The binder covers a helix on Prp, a ribosomal processing cysteine protease from Anaerococcus, along with the loop and strand that follow it. This surface mixes hydrophobic, polar and charged side chains, and the binder is a nanobody. However plausible they look, the structures and binding effects described here are computed, not measured.

Target sequence: MINVDLLIKEGRTVGYEIRGHADFAEHGTDIVCSAVTILAYTCINTLDKYVTDVDFIDDGDILKLKTCENSKEVDVVFDYFETGIQTLLGNYSDYVKLNYKET

Starting nanobody: EVQLVESGGGLVQPGGSLRLSCAASGFTFSNKSMSWVRQAPGKGLEWIGRIMIVPLAVYNPSLESLVTISRDNSKNTLYLQMNSLRAEDTATYYCARVRSGSIDLADIDGLDVWGQGTTVTVSS

The predicted pose of the binder on its target:
């Protein structure tokens, strides 16, 4: 089970935390891990174009991303990420969970 | 203190190859996009390429067949591999840190920390 936590502050997405791994060493699970990973990596590389400071950690067990900055561009980037995970849930909800964490 | 230190420059014959290194210190290297820029004698600055936080390199189209940018975050080091060098590639080569929020990939004004440069001379 892959857990995707969207970090919420005052009604806005300010980051994510992604942890877990596919406990199910199956072909379908590899696709899900790859999809979540590309959404997360694209999120950070795109966000870096629009904010002056990004806090990103990839330690092998968890991916973390946070920013203190607010803008329409930041909101759209995180909306794209959230929509991407929701799209994945439409077919792979047994392998991915999306949560919202107030911070 | 934030520092970038280039090395590996020198004299090389036409058709030759060279790898430049850039040692970074004083900041979290893995959280910054990085760029290479060059300046030929008597010319302006020419953007070579950028490598993003999750490594993906984007190049000046006129140079992309000649260069490869890579990074090793465990060593805080940026690399520029140059192949099939020509006399026109004679220049001072700089590594630079990209200011976050720099939308234009080729934007030299978006580079907030620069190294001292390393000189590459391509000559017979």
């Amino acid at each position: 089970m892959i857990n995707v936590d969207l970090l919420i502050k005052e009604g806005r997405t300010v980051g994510y935390e992604i942890r877990g791994h596919a406990d199910f060493a199956e072909h379908g699970t590899d696709i899900v891990c790859s999809a979540v990973t590309i959404l997360a990596y694209t999120c950070i590389n795109t966000l870096d174009k629009y904010v002056t400071d990004v806090d990103f950690i990839d330690d092998g067990d968890i991916l973390k991303l946070k920013t203190c900055e607010n803008s329409k561009e930041v909101d759209v980037v995180f909306d794209y990420f959230e929509t991407g995970i929701q799209t994945l849930l439409g077919n792979y909800s047994d392998y991915v969970k999306l949560n919202y964490k107030e911070t | 203190e934030v520092q970038l230190v280039e090395s590996g420059g020198g004299l090389v014959q036409p058709g030759g190859s060279l790898r430049l290194s850039c040692a970074a210190s004083g900041f979290t290297f893995s959280n910054k996009s990085m760029s290479w820029v060059r300046q030929a004698p008597g010319k302006g600055l020419e953007w070579i390429g950028r490598i993003m936080i999750v490594p993906l390199a984007v190049y000046n189209p006129s140079l992309e067949s000649l260069v490869t940018i890579s990074r090793d975050n465990s060593k805080n080091t940026l690399y520029l591999q140059m192949n099939s060098l020509r006399a026109e590639d004679t220049a001072t080569y700089y590594c630079a840190r990209v200011r976050s929020g720099s939308i234009d990939l080729a934007d030299i004004d978006g580079l907030d920390v620069w190294g001292q440069g390393t000189t590459v001379t391509v000559s017979s």

Numbering is sequential along each chain and follows no antibody scheme. At the start, the binder's CDR2 loop lies against target Y41, I44, N45 and D48 on the helix and F56 on the strand. CDR3 meets the end of the helix and the loop beyond, while CDR1 hydrogen bonds to target D48. Each variant is made from, and compared with, the best design so far, called the reference.

## Variant 1: L105E

Binder L105, in CDR3, only grazes target K49. Looking at L105E, the predicted binding verdict is neutral, so the starting design remains the reference. The glutamate forms a salt bridge with that lysine, but the attraction may only repay the cost of taking both charges partly out of water.

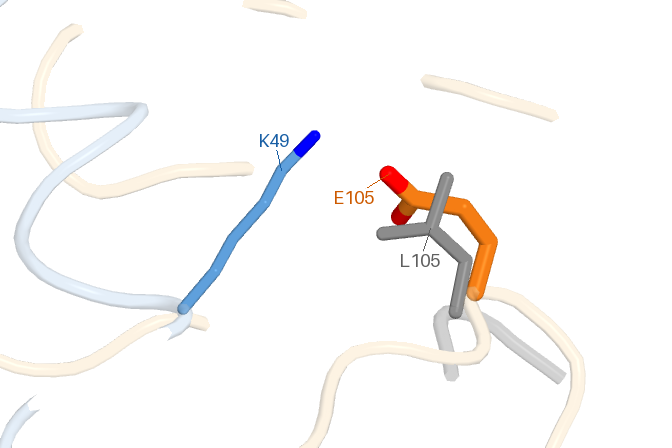
L105E beside target K49, with the old side chain gray, the new one orange and target residues blue. In every panel, a dashed line is a polar contact in that particular model; the discussion ignores those that don't recur across predictions.

## Variant 2: S102T and L105D

In CDR3, S102 brushes target D48 and K49, and L105 brushes the same lysine. With S102T and L105D, predicted binding improves greatly, and both mutations carry forward. D105 forms a salt bridge with target K49, and binder R50 gains one with target D48, while T102 keeps the same faint contacts. The two bridges plausibly explain the gain, though neither mutation can be credited alone.

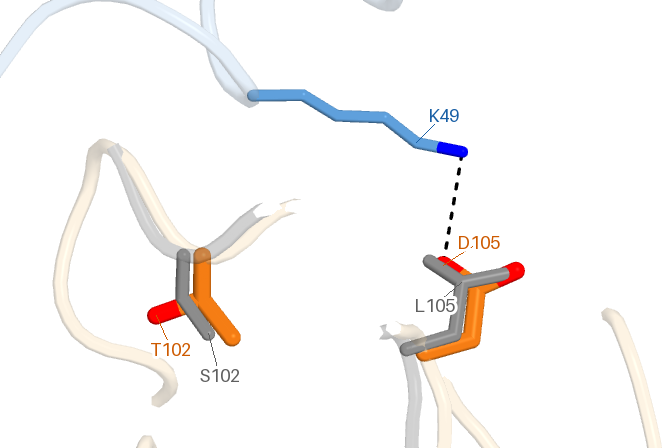
S102T and L105D, with target K49.

## Variant 3: I53T and G101D

In CDR2, I53 rests against target I44 and D48, and its backbone hydrogen bonds to target N45. In CDR3, G101 bonds backbone to backbone with target D48 and V51. On this prediction, I53T with G101D would make binding far weaker, and the reference stands. The model cannot place this variant reliably. Lost hydrophobic packing or an added charge near target D48 could be responsible.

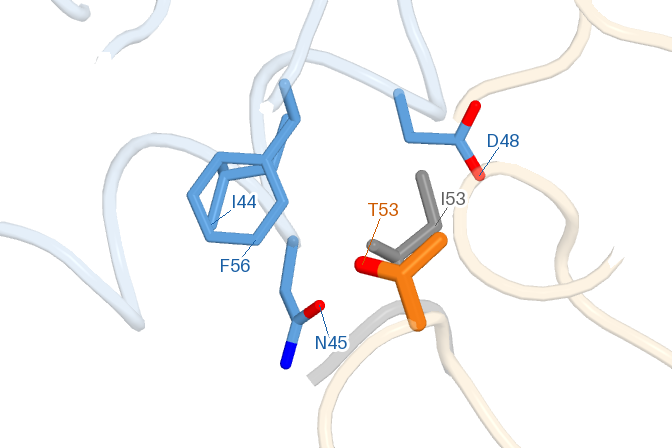
I53T laid onto the reference pose, with target I44, N45, D48 and F56.

## Variant 4: P55I

Binder P55, in CDR2, makes no lasting contact with the target. The P55I change increases predicted affinity and joins the reference. Isoleucine lies against target Y41, probably extending the hydrophobic contact made by binder V54. Removing proline may also relax the loop.

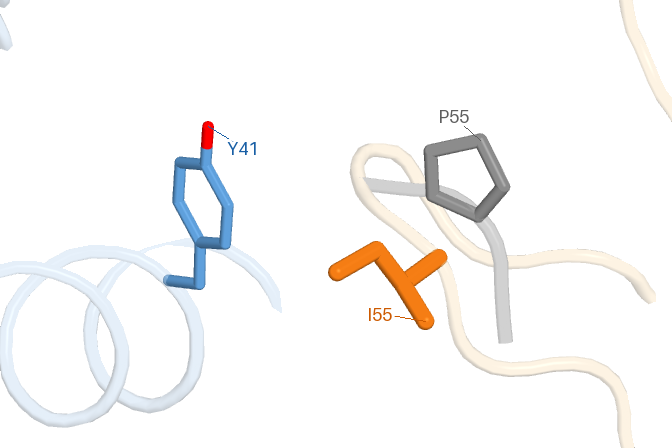
P55I, with target Y41.

## Variant 5: S33E

The binder is altered by S33E in CDR1, where the reference's serine only skims target D48. Its modelled grip is greatly loosened, and the mutation is dropped. Glutamate puts a negative charge beside that aspartate, which loses its salt bridge with binder R50. Repulsion is the likely cause.

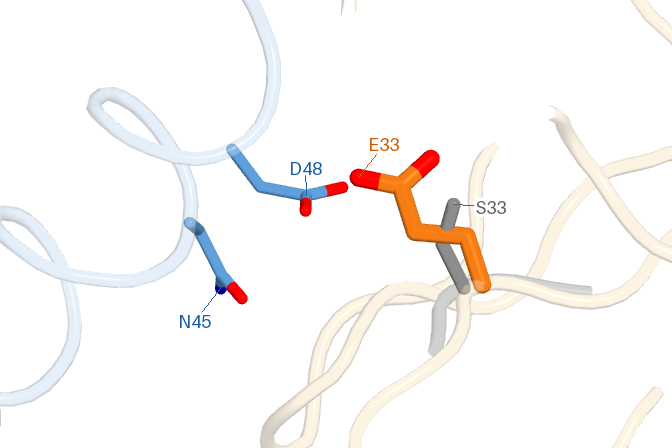
S33E, with target N45 and D48.

## Variant 6: R50D and I53S

In CDR2, R50 pairs with target D48, while I53 contacts target I44, D48 and F56 and bonds through its backbone to target N45. For R50D with I53S, the computed verdict is strongly unfavorable, and neither is kept. No dependable binding arrangement emerges. Reversing the charge and shrinking the hydrophobic side chain could each do harm, but their effects cannot be separated.

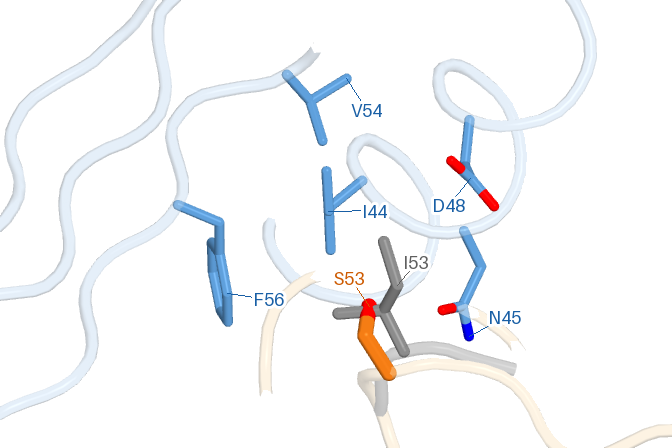
I53S laid onto the reference pose, with target I44, N45, D48, V54 and F56.

## Variant 7: S33K

Binder S33, at the fringe of target D48, now becomes lysine. For the S33K variant, predicted binding deteriorates sharply, so serine stays. Lysine presses against target D48 and forms a salt bridge with it, but binder R50 and D105 lose their bridges, and binder I103 loses its packing against target Y50. With both charges faring badly here, the position probably lacks room for a long side chain.

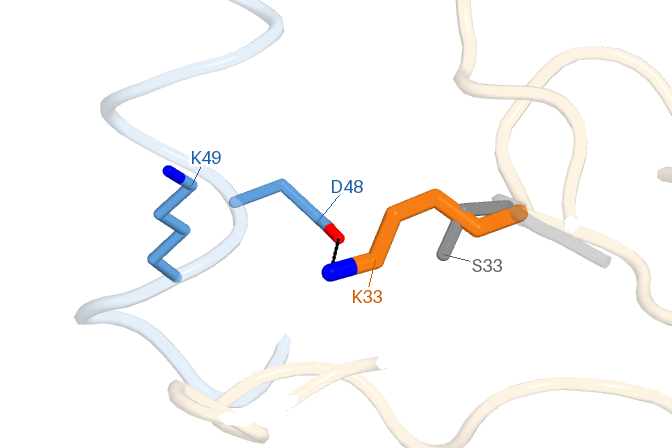
S33K, with target D48 and K49.

## Variant 8: G101I

Binder G101 hydrogen bonds to the main chain of target D48 and V51. On this prediction, G101I would make binding much weaker, and glycine is retained. Isoleucine contacts target Y50, V51 and T52 in place of those bonds, and binder S100 shifts its hydrogen bond from target D48 to the backbone of target T52. Glycine probably allows a close approach of the two backbones that extra packing cannot replace.

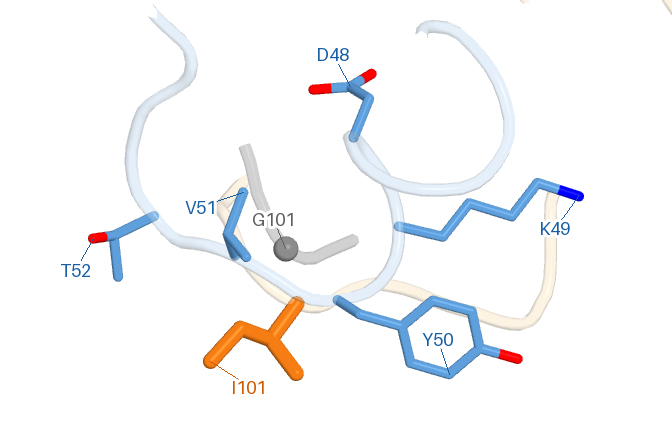
G101I, with target D48, K49, Y50, V51 and T52.

## Variant 9: D105Q

Binder D105 holds a salt bridge with target K49. The D105Q change decreases computed affinity and is set aside. Neutral glutamine hardly reaches the lysine, so it seems to give up the bridge without supplying another interaction.

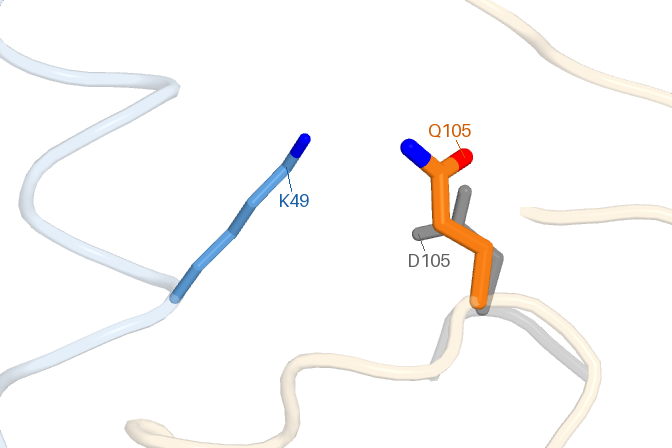
D105Q, with target K49.

## Variant 10: I103L

The binder is altered by I103L in CDR3, where isoleucine lies against target K49 and Y50. Its predicted grip stays about as it was, and the reference is unchanged. Leucine keeps both contacts, suggesting that the exact branching matters little.

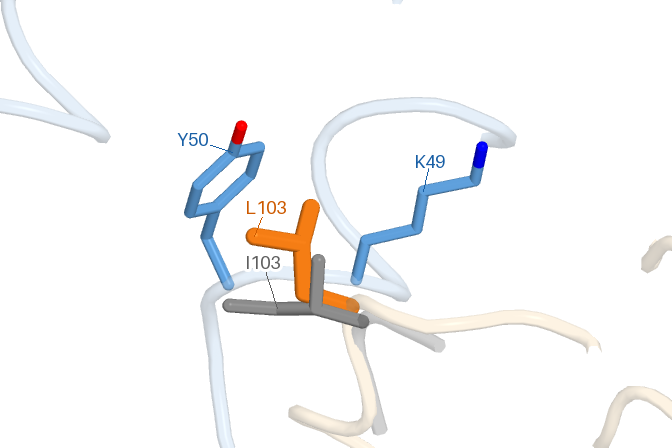
I103L, with target K49 and Y50.

## Variant 11: T102R

Binder T102 makes only glancing contact with target D48 and K49. Looking at T102R, the predicted verdict is unfavorable, so threonine remains. Arginine touches the same residues just as lightly, and the contacts do not explain the loss.

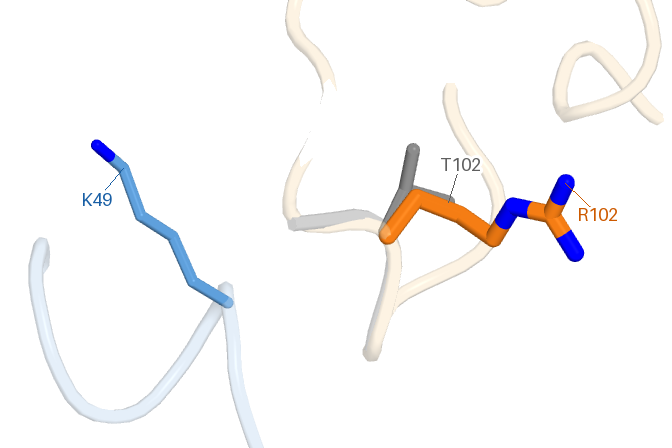
T102R, with target K49.

## Variant 12: I53M and L56Y

In CDR2, I53 sits against target I44, D48 and F56 with a backbone bond to target N45, which binder L56 grazes. With I53M and L56Y, modelled binding deteriorates greatly, and both are dropped. The new residues keep these contacts, though binder I103 loses its packing against target K49. Different side-chain shapes may shift the fit, but the contacts hardly account for so large a loss.

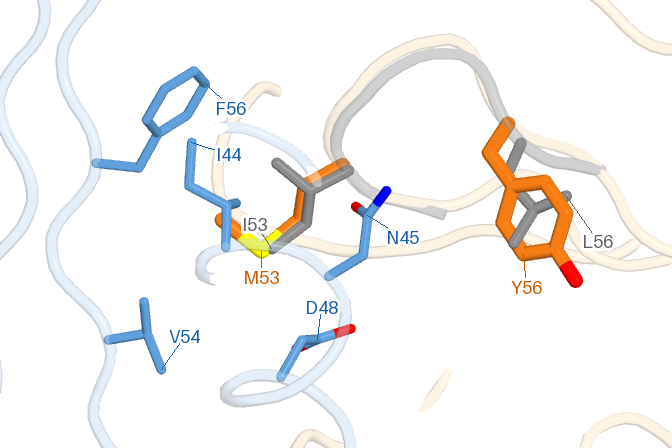
The I53M and L56Y variant, with target I44, N45, D48, V54 and F56.

## Variant 13: V54L and L56W

Binder V54 nestles against target Y41 and F56, and its backbone bonds to target N45, the residue that binder L56 brushes. On this prediction, V54L with L56W would make binding far weaker, so the reference holds. Leucine adds contact with target I44 and tryptophan skims target I38, T42 and N45, but binder I103 again comes away from target K49. Added bulk at either position may unsettle the nanobody's seating.

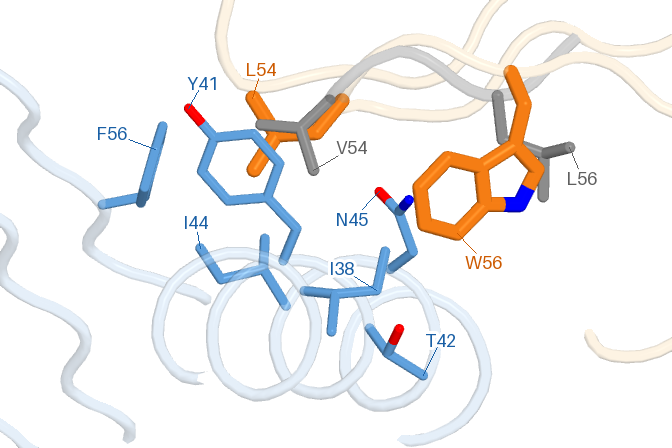
V54L and L56W, with target I38, Y41, T42, I44, N45 and F56.

## Variant 14: D105Y

Tyrosine replaces binder D105, the charged partner of target K49. The D105Y change does not appreciably alter predicted affinity, and aspartate stays. Tyrosine both hydrogen bonds to the lysine and lies against it, apparently making up for the lost bridge as glutamine does not.

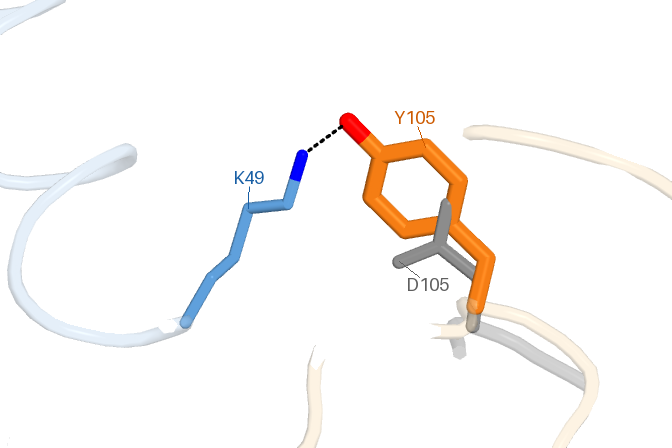
D105Y, with target K49.

## Variant 15: S100G

The binder is altered by S100G in CDR3, removing a side chain from a residue that hydrogen bonds to target D48 and rests on target T52. Its modelled grip is tightened, and this variant becomes the reference. Glycine only brushes target D48, V51 and T52, but binder K32 in CDR1 gains a hydrogen bond to the backbone of target T52 and a salt bridge with target D53. Trimming one loop may let its neighbor approach.

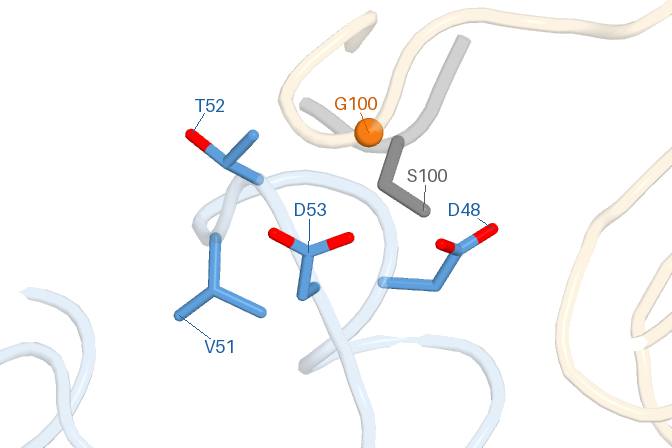
S100G, with target D48, V51, T52 and D53.

## Variant 16: M52Y

Binder M52, in CDR2, leans on target N45. Looking at M52Y, the computed verdict is neutral, and methionine is kept. Tyrosine preserves that contact and adds packing and a hydrogen bond with target K49, which loses its bridge to binder D105. One partner for the lysine seems to be traded for another.

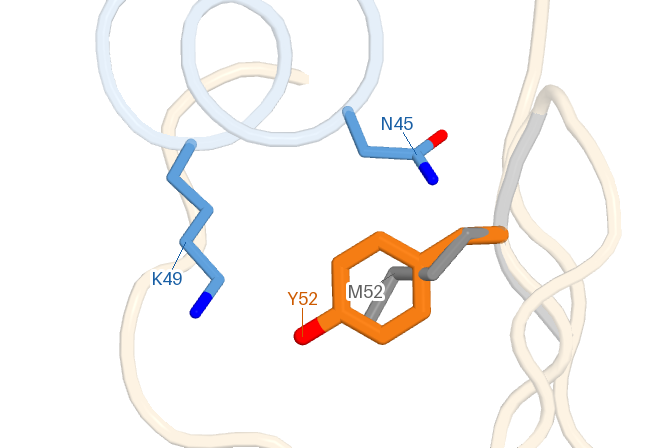
M52Y, with target N45 and K49.

## Variant 17: D105Y

Binder D105, still paired with target K49, again becomes tyrosine, this time with S100G present. For this variant, predicted binding persists essentially unchanged, as does the reference. Tyrosine once more lies against the lysine and hydrogen bonds to it. Binder R50 also loses its bridge to target D48, and the contacts do not show why that costs so little.

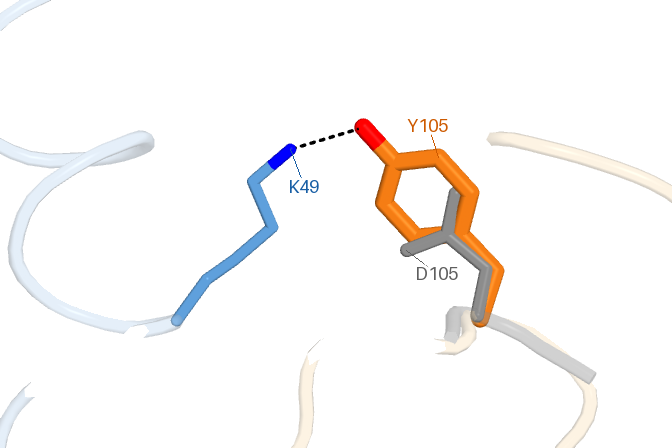
D105Y in the design carrying S100G, with target K49.

## Variant 18: R50F

Binder R50 forms a salt bridge with target D48. On this prediction, R50F would make binding weaker, so arginine stays. Phenylalanine finds no stable contact, and target K49 loses both its packing with binder I103 and its bridge to binder D105. Since the preceding variant tolerates losing the arginine's bridge, this residue may also help by supporting CDR3.

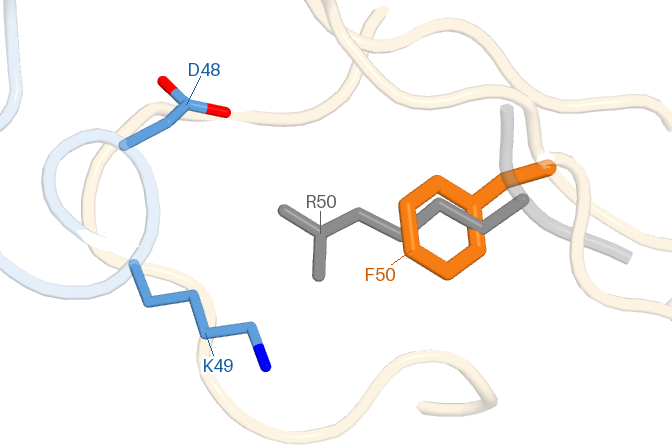
R50F, with target D48 and K49.

## Variant 19: I103V

Binder I103 rests against target K49 and Y50. The I103V change leaves expected affinity about the same and is not adopted. Valine, like leucine, keeps both contacts, so this spot appears to accept several aliphatic shapes.

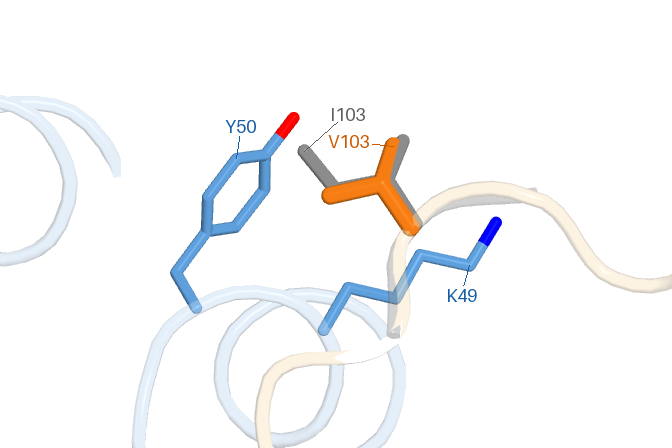
I103V, with target K49 and Y50.

## What the target wants

The best design is variant 15, which carries P55I, S100G, S102T and L105D and is predicted to bind far better than the start.

Final sequence: EVQLVESGGGLVQPGGSLRLSCAASGFTFSNKSMSWVRQAPGKGLEWIGRIMIVILAVYNPSLESLVTISRDNSKNTLYLQMNSLRAEDTATYYCARVRGGTIDDADIDGLDVWGQGTTVTVSS

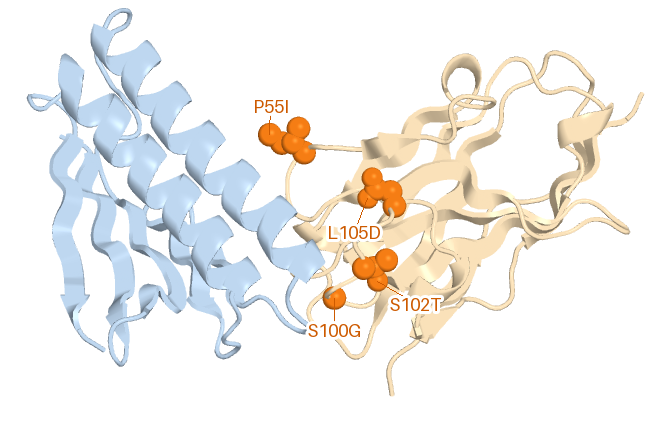
The final complex, with the target pale blue, the binder pale orange and the side chains that differ from the start as orange spheres.

The predictions favor branched hydrophobic residues at binder positions 53 to 55, covering target Y41, I44 and F56, with backbone hydrogen bonds to target N45. They also favor partners for the helix's charged pair: binder R50 and a small S33 for target D48, and aspartate or tyrosine at binder position 105 for target K49. In CDR3, they favor glycine at 101 for backbone pairing, glycine at 100, which appears to let binder K32 reach target T52 and D53, threonine over arginine at 102, and an aliphatic residue at 103 against target K49 and Y50.

In the binder, they disfavor long charged residues at 33, bulk at 101, phenylalanine at 50 and glutamine at 105. Replacing I53 or enlarging positions 54 and 56 also looks risky, although those mutations appear only in pairs. On this surface, a new contact tends to help predicted binding only when the surrounding contacts survive.